Mutating a helical minibinder against a peptidase M15C domain protein

The target was a peptidase M15C domain-containing protein from a hydrothermal vent metagenome, with this sequence: MASRLVSDLVPAVARAAMAHIDLCRYDGIEIIDYCTYRSEKEQARLYEIGRTEPGRIVTYARPGKSFHQYRVARDIVPLVNGKAIWDDDVLWERVGRLGEAVGFEWSGRWERFRERPHFQITAGLRIDEISEMTSAQVENVIERWYKNHELLKTVELAEARLIGEKEII

The binder, an 85-residue miniprotein with three helices, started from this sequence: QSSKDDKKKFVDVLVKATKKVVKAMLAAKSSSSSGSSSSGGLSRSDLTSIVKSVAAKEGVSLSDAMIDLLAVLAMLLAIRLLKRR

This is the structural model for those sequences.
């Protein structure tokens, strides 16, 4: 069964996820994560639905080929009055833009295999590359990429200056 | 060279916009006649107007998308600063 915990993401992705949630909240949008980590075993189970098991196809990623397995992807949904909102283009564009602002690649932009709920931070690594890395290597690469992200550096610098200035506090 | 200047300008805009947002939130509290929303009584258009004004004074040209983003970031930073008090 897939995790729903932001804490199951690699540390830099977890921080970006919390920032995405906070930015959405301050923009008046509640979002929830409904999938973060997904084990290879769970991916194998999902892959068989609509192939060797009954139902419609729910994934095109074979076991080992989902970014969820490497803790760098999350699926989210905005809530309005406690209800998941799947079909509001304006709402999803706002959510997507805020995720991109904190470093996420948003699959709502993709031409193929588009999934509105899916956000990931891969540092430009392909699935073939990340699948050959240890967890520690993944964490290190993502952390270095995240610390060099231009907008997040701007926010960090701005916050440090504001904290250092007595007249505001 | 110009990219260094652009980064500094964005930091300056965000810092100055955040200061104005903090001042506006504090001013709304001191007038204290009715209960305020969680945004401290500032609308989205109040926030974007602050960002536009600051960017103009700093000589920074911003797209509408960047103005919206900086407005949300300024509100986030203002809330964080006020929680530190």
């Amino acid at each position: 069964m897939a995790s729903r915990l932001v804490s199951d993401l690699v540390p830099a992705v977890a921080r970006a996820a919390m920032a995405h949630i906070d930015l959405c909240r301050y923009d008046g949008i509640e979002i929830i994560d409904y999938c973060t980590y997904r084990s290879e075993k769970e991916q194998a189970r999902l892959y068989e639905i609509g192939r060797t098991e009954p139902g419609r196809i729910v994934t095109y990623a074979r076991p080992g080929k989902s970014f969820h397995q490497y803790r760098v992807a999350r699926d989210i949904v905005p809530l309005v009055n406690g209800k998941a909102i799947w079909d509001d283009d304006v709402l999803w564009e706002r959510v997507g833009r805020l995720g991109e602002a904190v470093g996420f690649e948003w699959s709502g932009r993709w031409e193929r295999f588009r999934e509105r709920p899916h956000f990931q931070i891969t540092a430009g690594l392909r699935i073939d590359e990340i699948s050959e890395m240890t967890s520690a290597q993944v964490e290190n690469v993502i952390e270095r990429w995240y610390k060099n992200h231009e907008l997040l550096k701007t926010v960090e610098l701005a916050e440090a200056r504001l904290i250092g200035e007595k007249e505001i506090i | 060279q110009s990219s260094k200047d652009d980064k500094k300008k964005f930091v300056d805009v965000l810092v100055k916009a955040t200061k104005k947002v903090v001042k506006a939130m504090l001013a709304a509290k001191s007038s204290s006649s009715s209960g305020s929303s969680s945004s401290g009584g500032l609308s989205r258009s109040d926030l974007t107007s602050i960002v536009k004004s600051v960017a103009a004074k700093e000589g920074v040209s911003l797209s509408d998308a960047m103005i919206d983003l900086l407005a949300v970031l300024a509100m986030l930073l203002a809330i964080r600063l006020l929680k530190r008090r």

The site on the target was mostly helical. Its nonpolar side chains included A19, L23, L98, A101, V102, L151, V155, L157, A158 and L162, alongside the aromatic Y26 and the polar T154. Charge came from the acidic D22, E150 and E159 and the basic R97 and R161, while a loop at the end of the chain added I163, E165, K166, I168 and I169.

All structures and changes in binding described here were computed, and none was measured. Each round mutated the working design, meaning the best one so far, and was judged against it. Mutations always refer to the binder. The starting design had no reliably predicted position on the target.

Round 1 modified the binder through D12E/L73F/L77K, and its predicted affinity fell. The mutations lengthened an acid in helix 1 and replaced two leucines in helix 3 with an aromatic ring and a positive charge. Neither version docked with confidence, so there were no contacts to explain the drop or to assign it to one mutation. The starting sequence remained the working design.

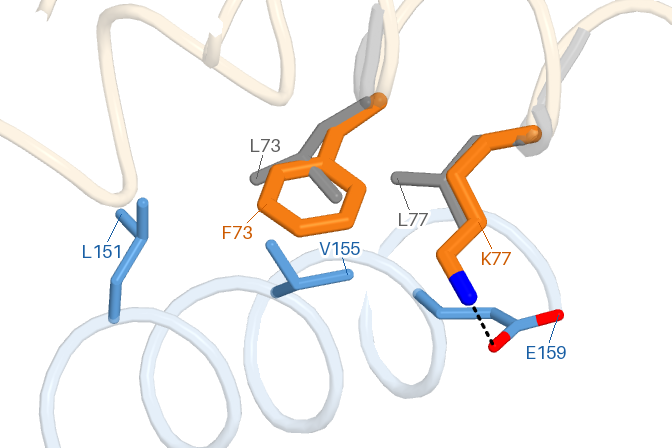
L73F and L77K near target L151, V155 and E159, with the old binder laid onto the new pose, old side chains in gray, new ones in orange and target residues in blue. Only one of the repeated predictions is pictured each time, with dashes for its possible hydrogen bonds; some don't hold up in repeat predictions, and the text doesn't count them.

In round 2, L77F seemed to diminish the computed affinity and was dropped. Phenylalanine kept this helix 3 position hydrophobic but made it bulkier and flatter. The placement was again uncertain, yet the single mutation suggested that hydrophobicity alone was not enough here and that shape might matter.

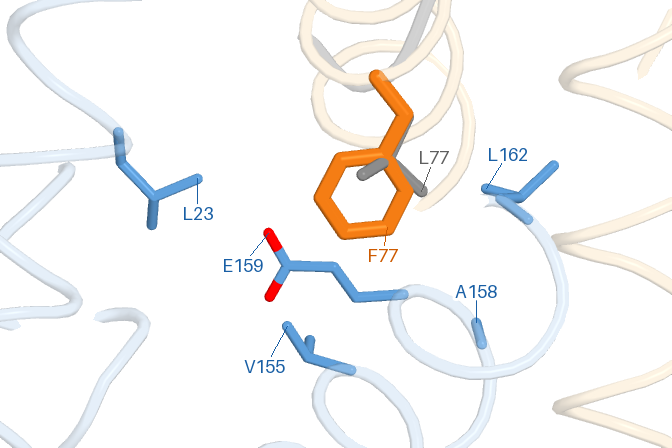
L77F with target L23, V155, A158, E159 and L162, the old binder laid onto the new pose.

Applied in round 3, V11I/V22Q was predicted to be roughly neutral for binding. Both positions lay in helix 1, where one valine gained a carbon and the other became a polar amide. No trustworthy pose emerged, so the result said little about what an interface would tolerate. The pair was not kept.

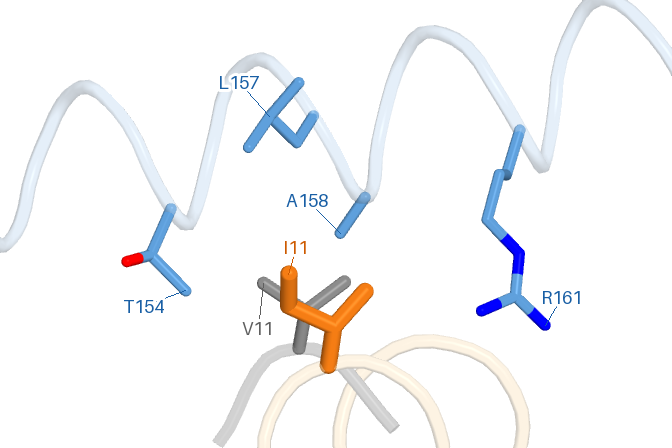
V11I with target T154, L157, A158 and R161.

The L69F/L76I variant of round 4 was expected to bind less tightly than the working design. It put a ring at one helix 3 position and a side chain branched close to the backbone at another. Isoleucine suits helices somewhat less well than leucine, but without a dependable pose that was only a possible cause. Both leucines stayed.

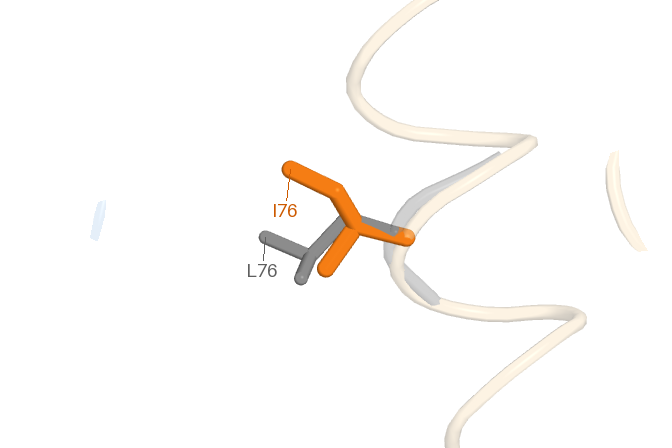
L76I, with the old binder laid onto the new pose and no target residue close enough to be drawn.

Round 5 altered helix 3 through L73K/L77M, and the modelled affinity went down. Lysine brought charge into a hydrophobic stretch, while methionine offered a more flexible substitute for leucine. The complex remained uncertain and the two effects could not be separated. The variant was discarded.

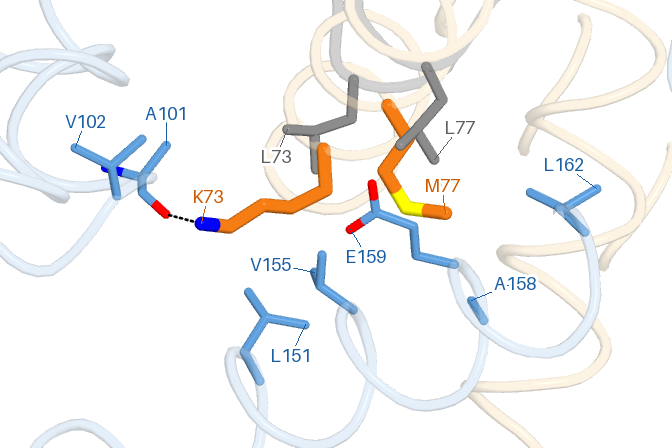
L73K and L77M with target A101, V102, L151, V155, A158, E159 and L162.

In round 6, R80I appeared to leave the predicted affinity intact. Trading a long, positive side chain in helix 3 for a compact hydrophobic one did not give the binder a definite place on the target. Arginine was retained.

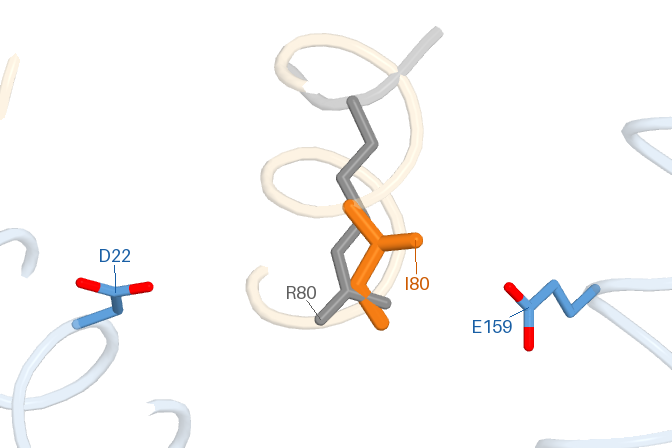
R80I with target D22 and E159.

Round 7 applied V72F/R80A, which was predicted to be detrimental to binding. It enlarged one helix 3 side chain considerably and cut another back to a methyl group. Since losing the arginine had mattered little in round 6, the phenylalanine was a plausible culprit, although alanine was not tested alone and no reliable contacts were available. Neither mutation was kept.

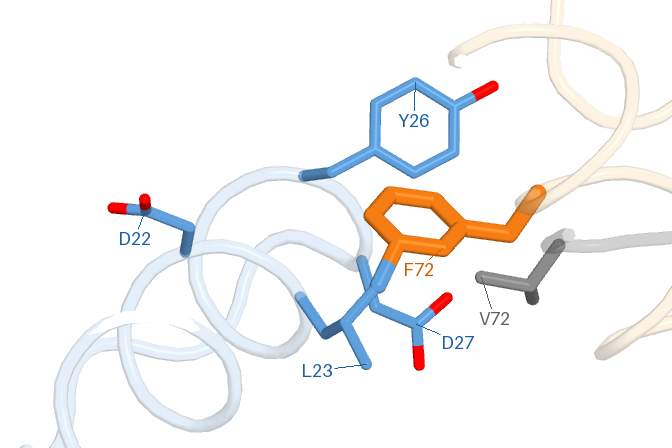
V72F with target D22, L23, Y26 and D27.

The R44K/L77F variant of round 8 was computed to bind more weakly than the working design. The helix 2 mutation preserved a positive charge, and the helix 3 mutation repeated round 2. The pose stayed unresolved, but the outcome matched that of L77F alone, so the lysine evidently offered no rescue. This pair was also set aside.

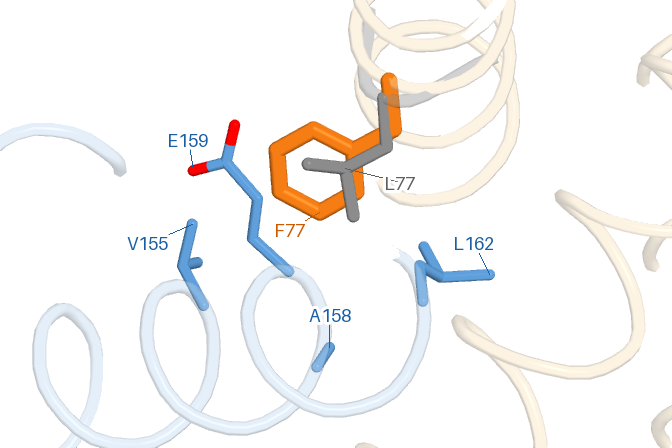
L77F with target V155, A158, E159 and L162.

Round 9 changed the end of helix 3 through I79P/R84K, and the predicted affinity declined. No credible pose was found. Proline cannot donate the backbone hydrogen bond a helix needs, which made it a likelier cause than the exchange of one basic residue for another. The starting sequence still stood.

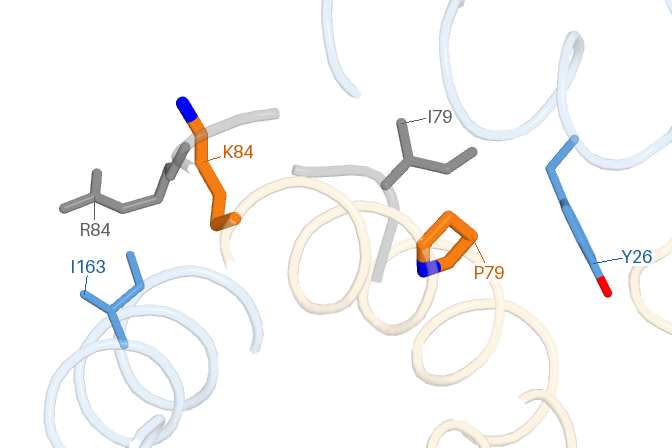
I79P and R84K with target Y26 and I163.

In round 10, F10Y/V22I seemed to enhance the modelled affinity, and the variant became the working design. These small additions to helix 1, a hydroxyl and a methyl group, came with the first pose definite enough to interpret. Binder Y10 only grazed target T154, and I22 had no consistent partner on the target, so direct contacts did not explain the gain. An effect on the packing of the binder's own helices was possible, but neither mutation could be credited separately.

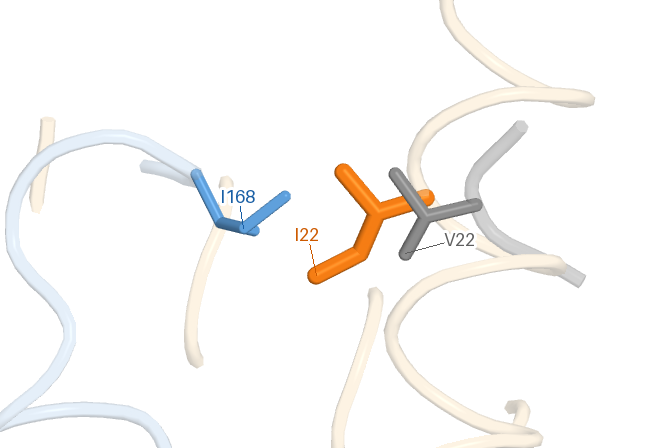
V22I with target I168.

Applied to that design in round 11, K7R was predicted to make little difference to binding. In helix 1, K7 had rested against target E150. The arginine formed a salt bridge with E150 and lay against target K153 and L157, but it also brought its positive charge close to that of K153. Elsewhere, binder K83 gained a hydrogen bond to target Y26, while binder M75 lost its packing on that ring. The gains and costs may have cancelled, and K7 was kept.

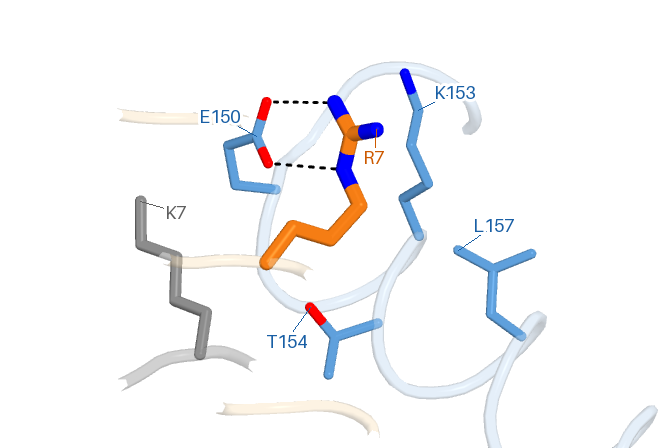
K7R with target E150, K153, T154 and L157.

The L81Y variant of round 12 was expected to bind less well than the working design. Near the end of helix 3, L81 had nestled against target L162, I163 and I169. With tyrosine, the binder no longer had a dependable pose. Its hydroxyl or its particular ring geometry may have suited that nonpolar patch poorly, though no new contacts could confirm this. The mutation was rejected.

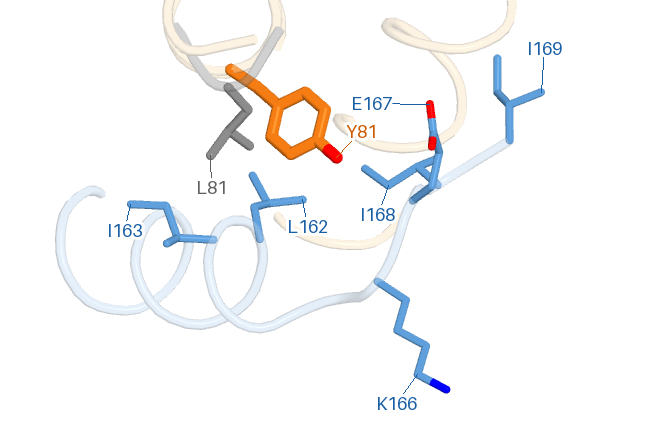
L81Y with target L162, I163, K166, E167, I168 and I169.

Round 13 modified helix 3 through L76Q/L77E, and the predicted affinity fell sharply. Binder L76 had covered target L23, and L77 had lain against target V155 and E159. After the mutations, the pose could no longer be trusted. Polar groups are costly to bury against hydrophobic residues, and a glutamate at 77 would probably also have been repelled by E159. Either mutation or both could have been responsible, and the leucines were retained.

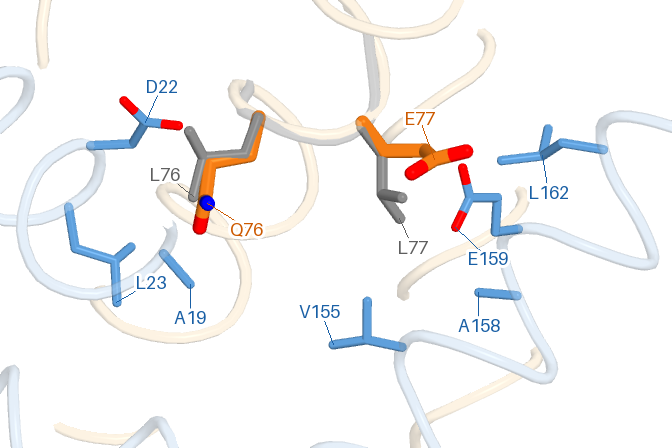
L76Q and L77E with target A19, D22, L23, V155, A158, E159 and L162, the variant laid onto the earlier design's pose.

In round 14, S2W/M75V appeared to raise the computed affinity greatly, and both mutations were carried forward. In the binder's opening loop, S2 had made no lasting contact, whereas tryptophan laid its broad ring against target E150 and L151. In helix 3, M75 had touched target Y26, and the shorter valine met both L23 and Y26. Target Y26 also gained packing from binder M25 and a hydrogen bond from the backbone of binder L42. Better coverage of two separate parts of the site probably explained the gain, but the share of each mutation was unknown.

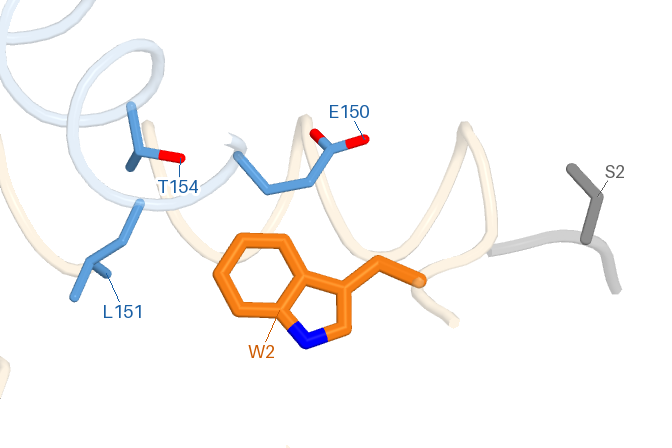
S2W with target E150, L151 and T154, the old binder laid onto the new pose.

Applied in round 15, L69K was predicted to be beneficial for binding and joined the working design. The helix 3 leucine had contacted target A101 and L151, while lysine kept only L151. The hydrogen bond from the binder's L42 backbone to target Y26 also disappeared, so the contacts did not account for the improvement. Lysine may have used its hydrocarbon stem to cover L151 while leaving its charged tip in water.

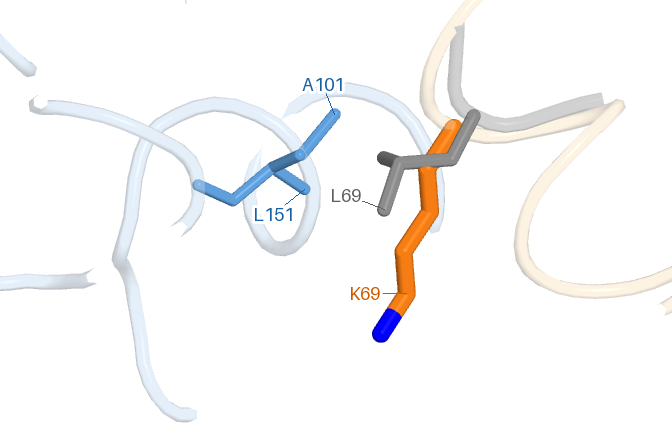
L69K with target A101 and L151.

The G40L/V72I/L81W variant of round 16 was expected to bind more tightly than the working design, and it was adopted. In the loop before helix 2, G40 had hardly reached target Y26, whereas leucine packed against it. In helix 3, I72 kept the valine's partners, target L23, L98 and A101, and perhaps filled that space more fully. W81 retained the leucine's contact with target L162 and extended to K166 and I168.

Elsewhere, binder L77 gained contact with target L162 and binder R84 formed a salt bridge with target E159, while binder V15 lost L162 and binder R85 lost I169. Added hydrophobic coverage was a reasonable explanation, but none of the three mutations was isolated. Tryptophan had also arrived in a different background from the tyrosine of round 12, so the two rings could not be compared directly.

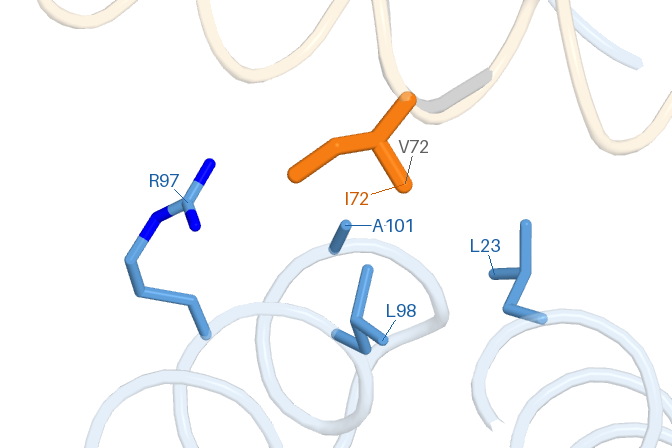
V72I with target L23, R97, L98 and A101.

The best design overall combined S2W/F10Y/V22I/G40L/L69K/V72I/M75V/L81W. It had a confidently modelled interface and was predicted to bind far better than the starting design. Its sequence was: QWSKDDKKKYVDVLVKATKKVIKAMLAAKSSSSSGSSSSLGLSRSDLTSIVKSVAAKEGVSLSDAMIDKLAILAVLLAIRWLKRR

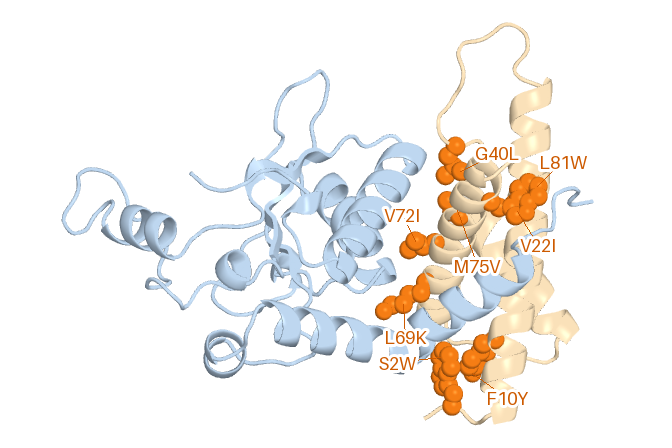
The whole final complex, with the target in pale blue, the binder in pale orange and the side chains that differ from the start as orange spheres.

For this target, the predictions favored a largely aliphatic face on binder helix 3. Binder I72, V75 and L76 gathered around target L23, while L73 and L77 covered the stretch from target L151 through V155 to L162. Helix 1 added a second strip, with binder V11, L14, V15 and T18 running along target T154, A158 and L162, and I22 and K23 reaching I168. Larger hydrophobic groups were accommodated toward the edges: binder W2 on target E150 and L151, W81 on L162 and I168, and L40 and I79 on Y26. Position 69 did better with lysine than with leucine.

Complementary charges surrounded this core in the model, although their individual value was not established. Binder acids D12 and D68 paired with target R161 and R97. Among the binder's basic residues, K19 paired with target E165, K83 with D22, and both R80 and R84 with E159. Binder R44 remained close to the like charge of target R97.

The predictions argued most strongly against making positions 76 and 77 polar together, particularly with an acid facing target E159. They also disfavored phenylalanine at 77, tyrosine at 81 and, less certainly, proline within helix 3. Variants with phenylalanine at 69, 72 or 73, or lysine at 73, fared worse too, but only in combination with other mutations and before the binder had a reliable pose.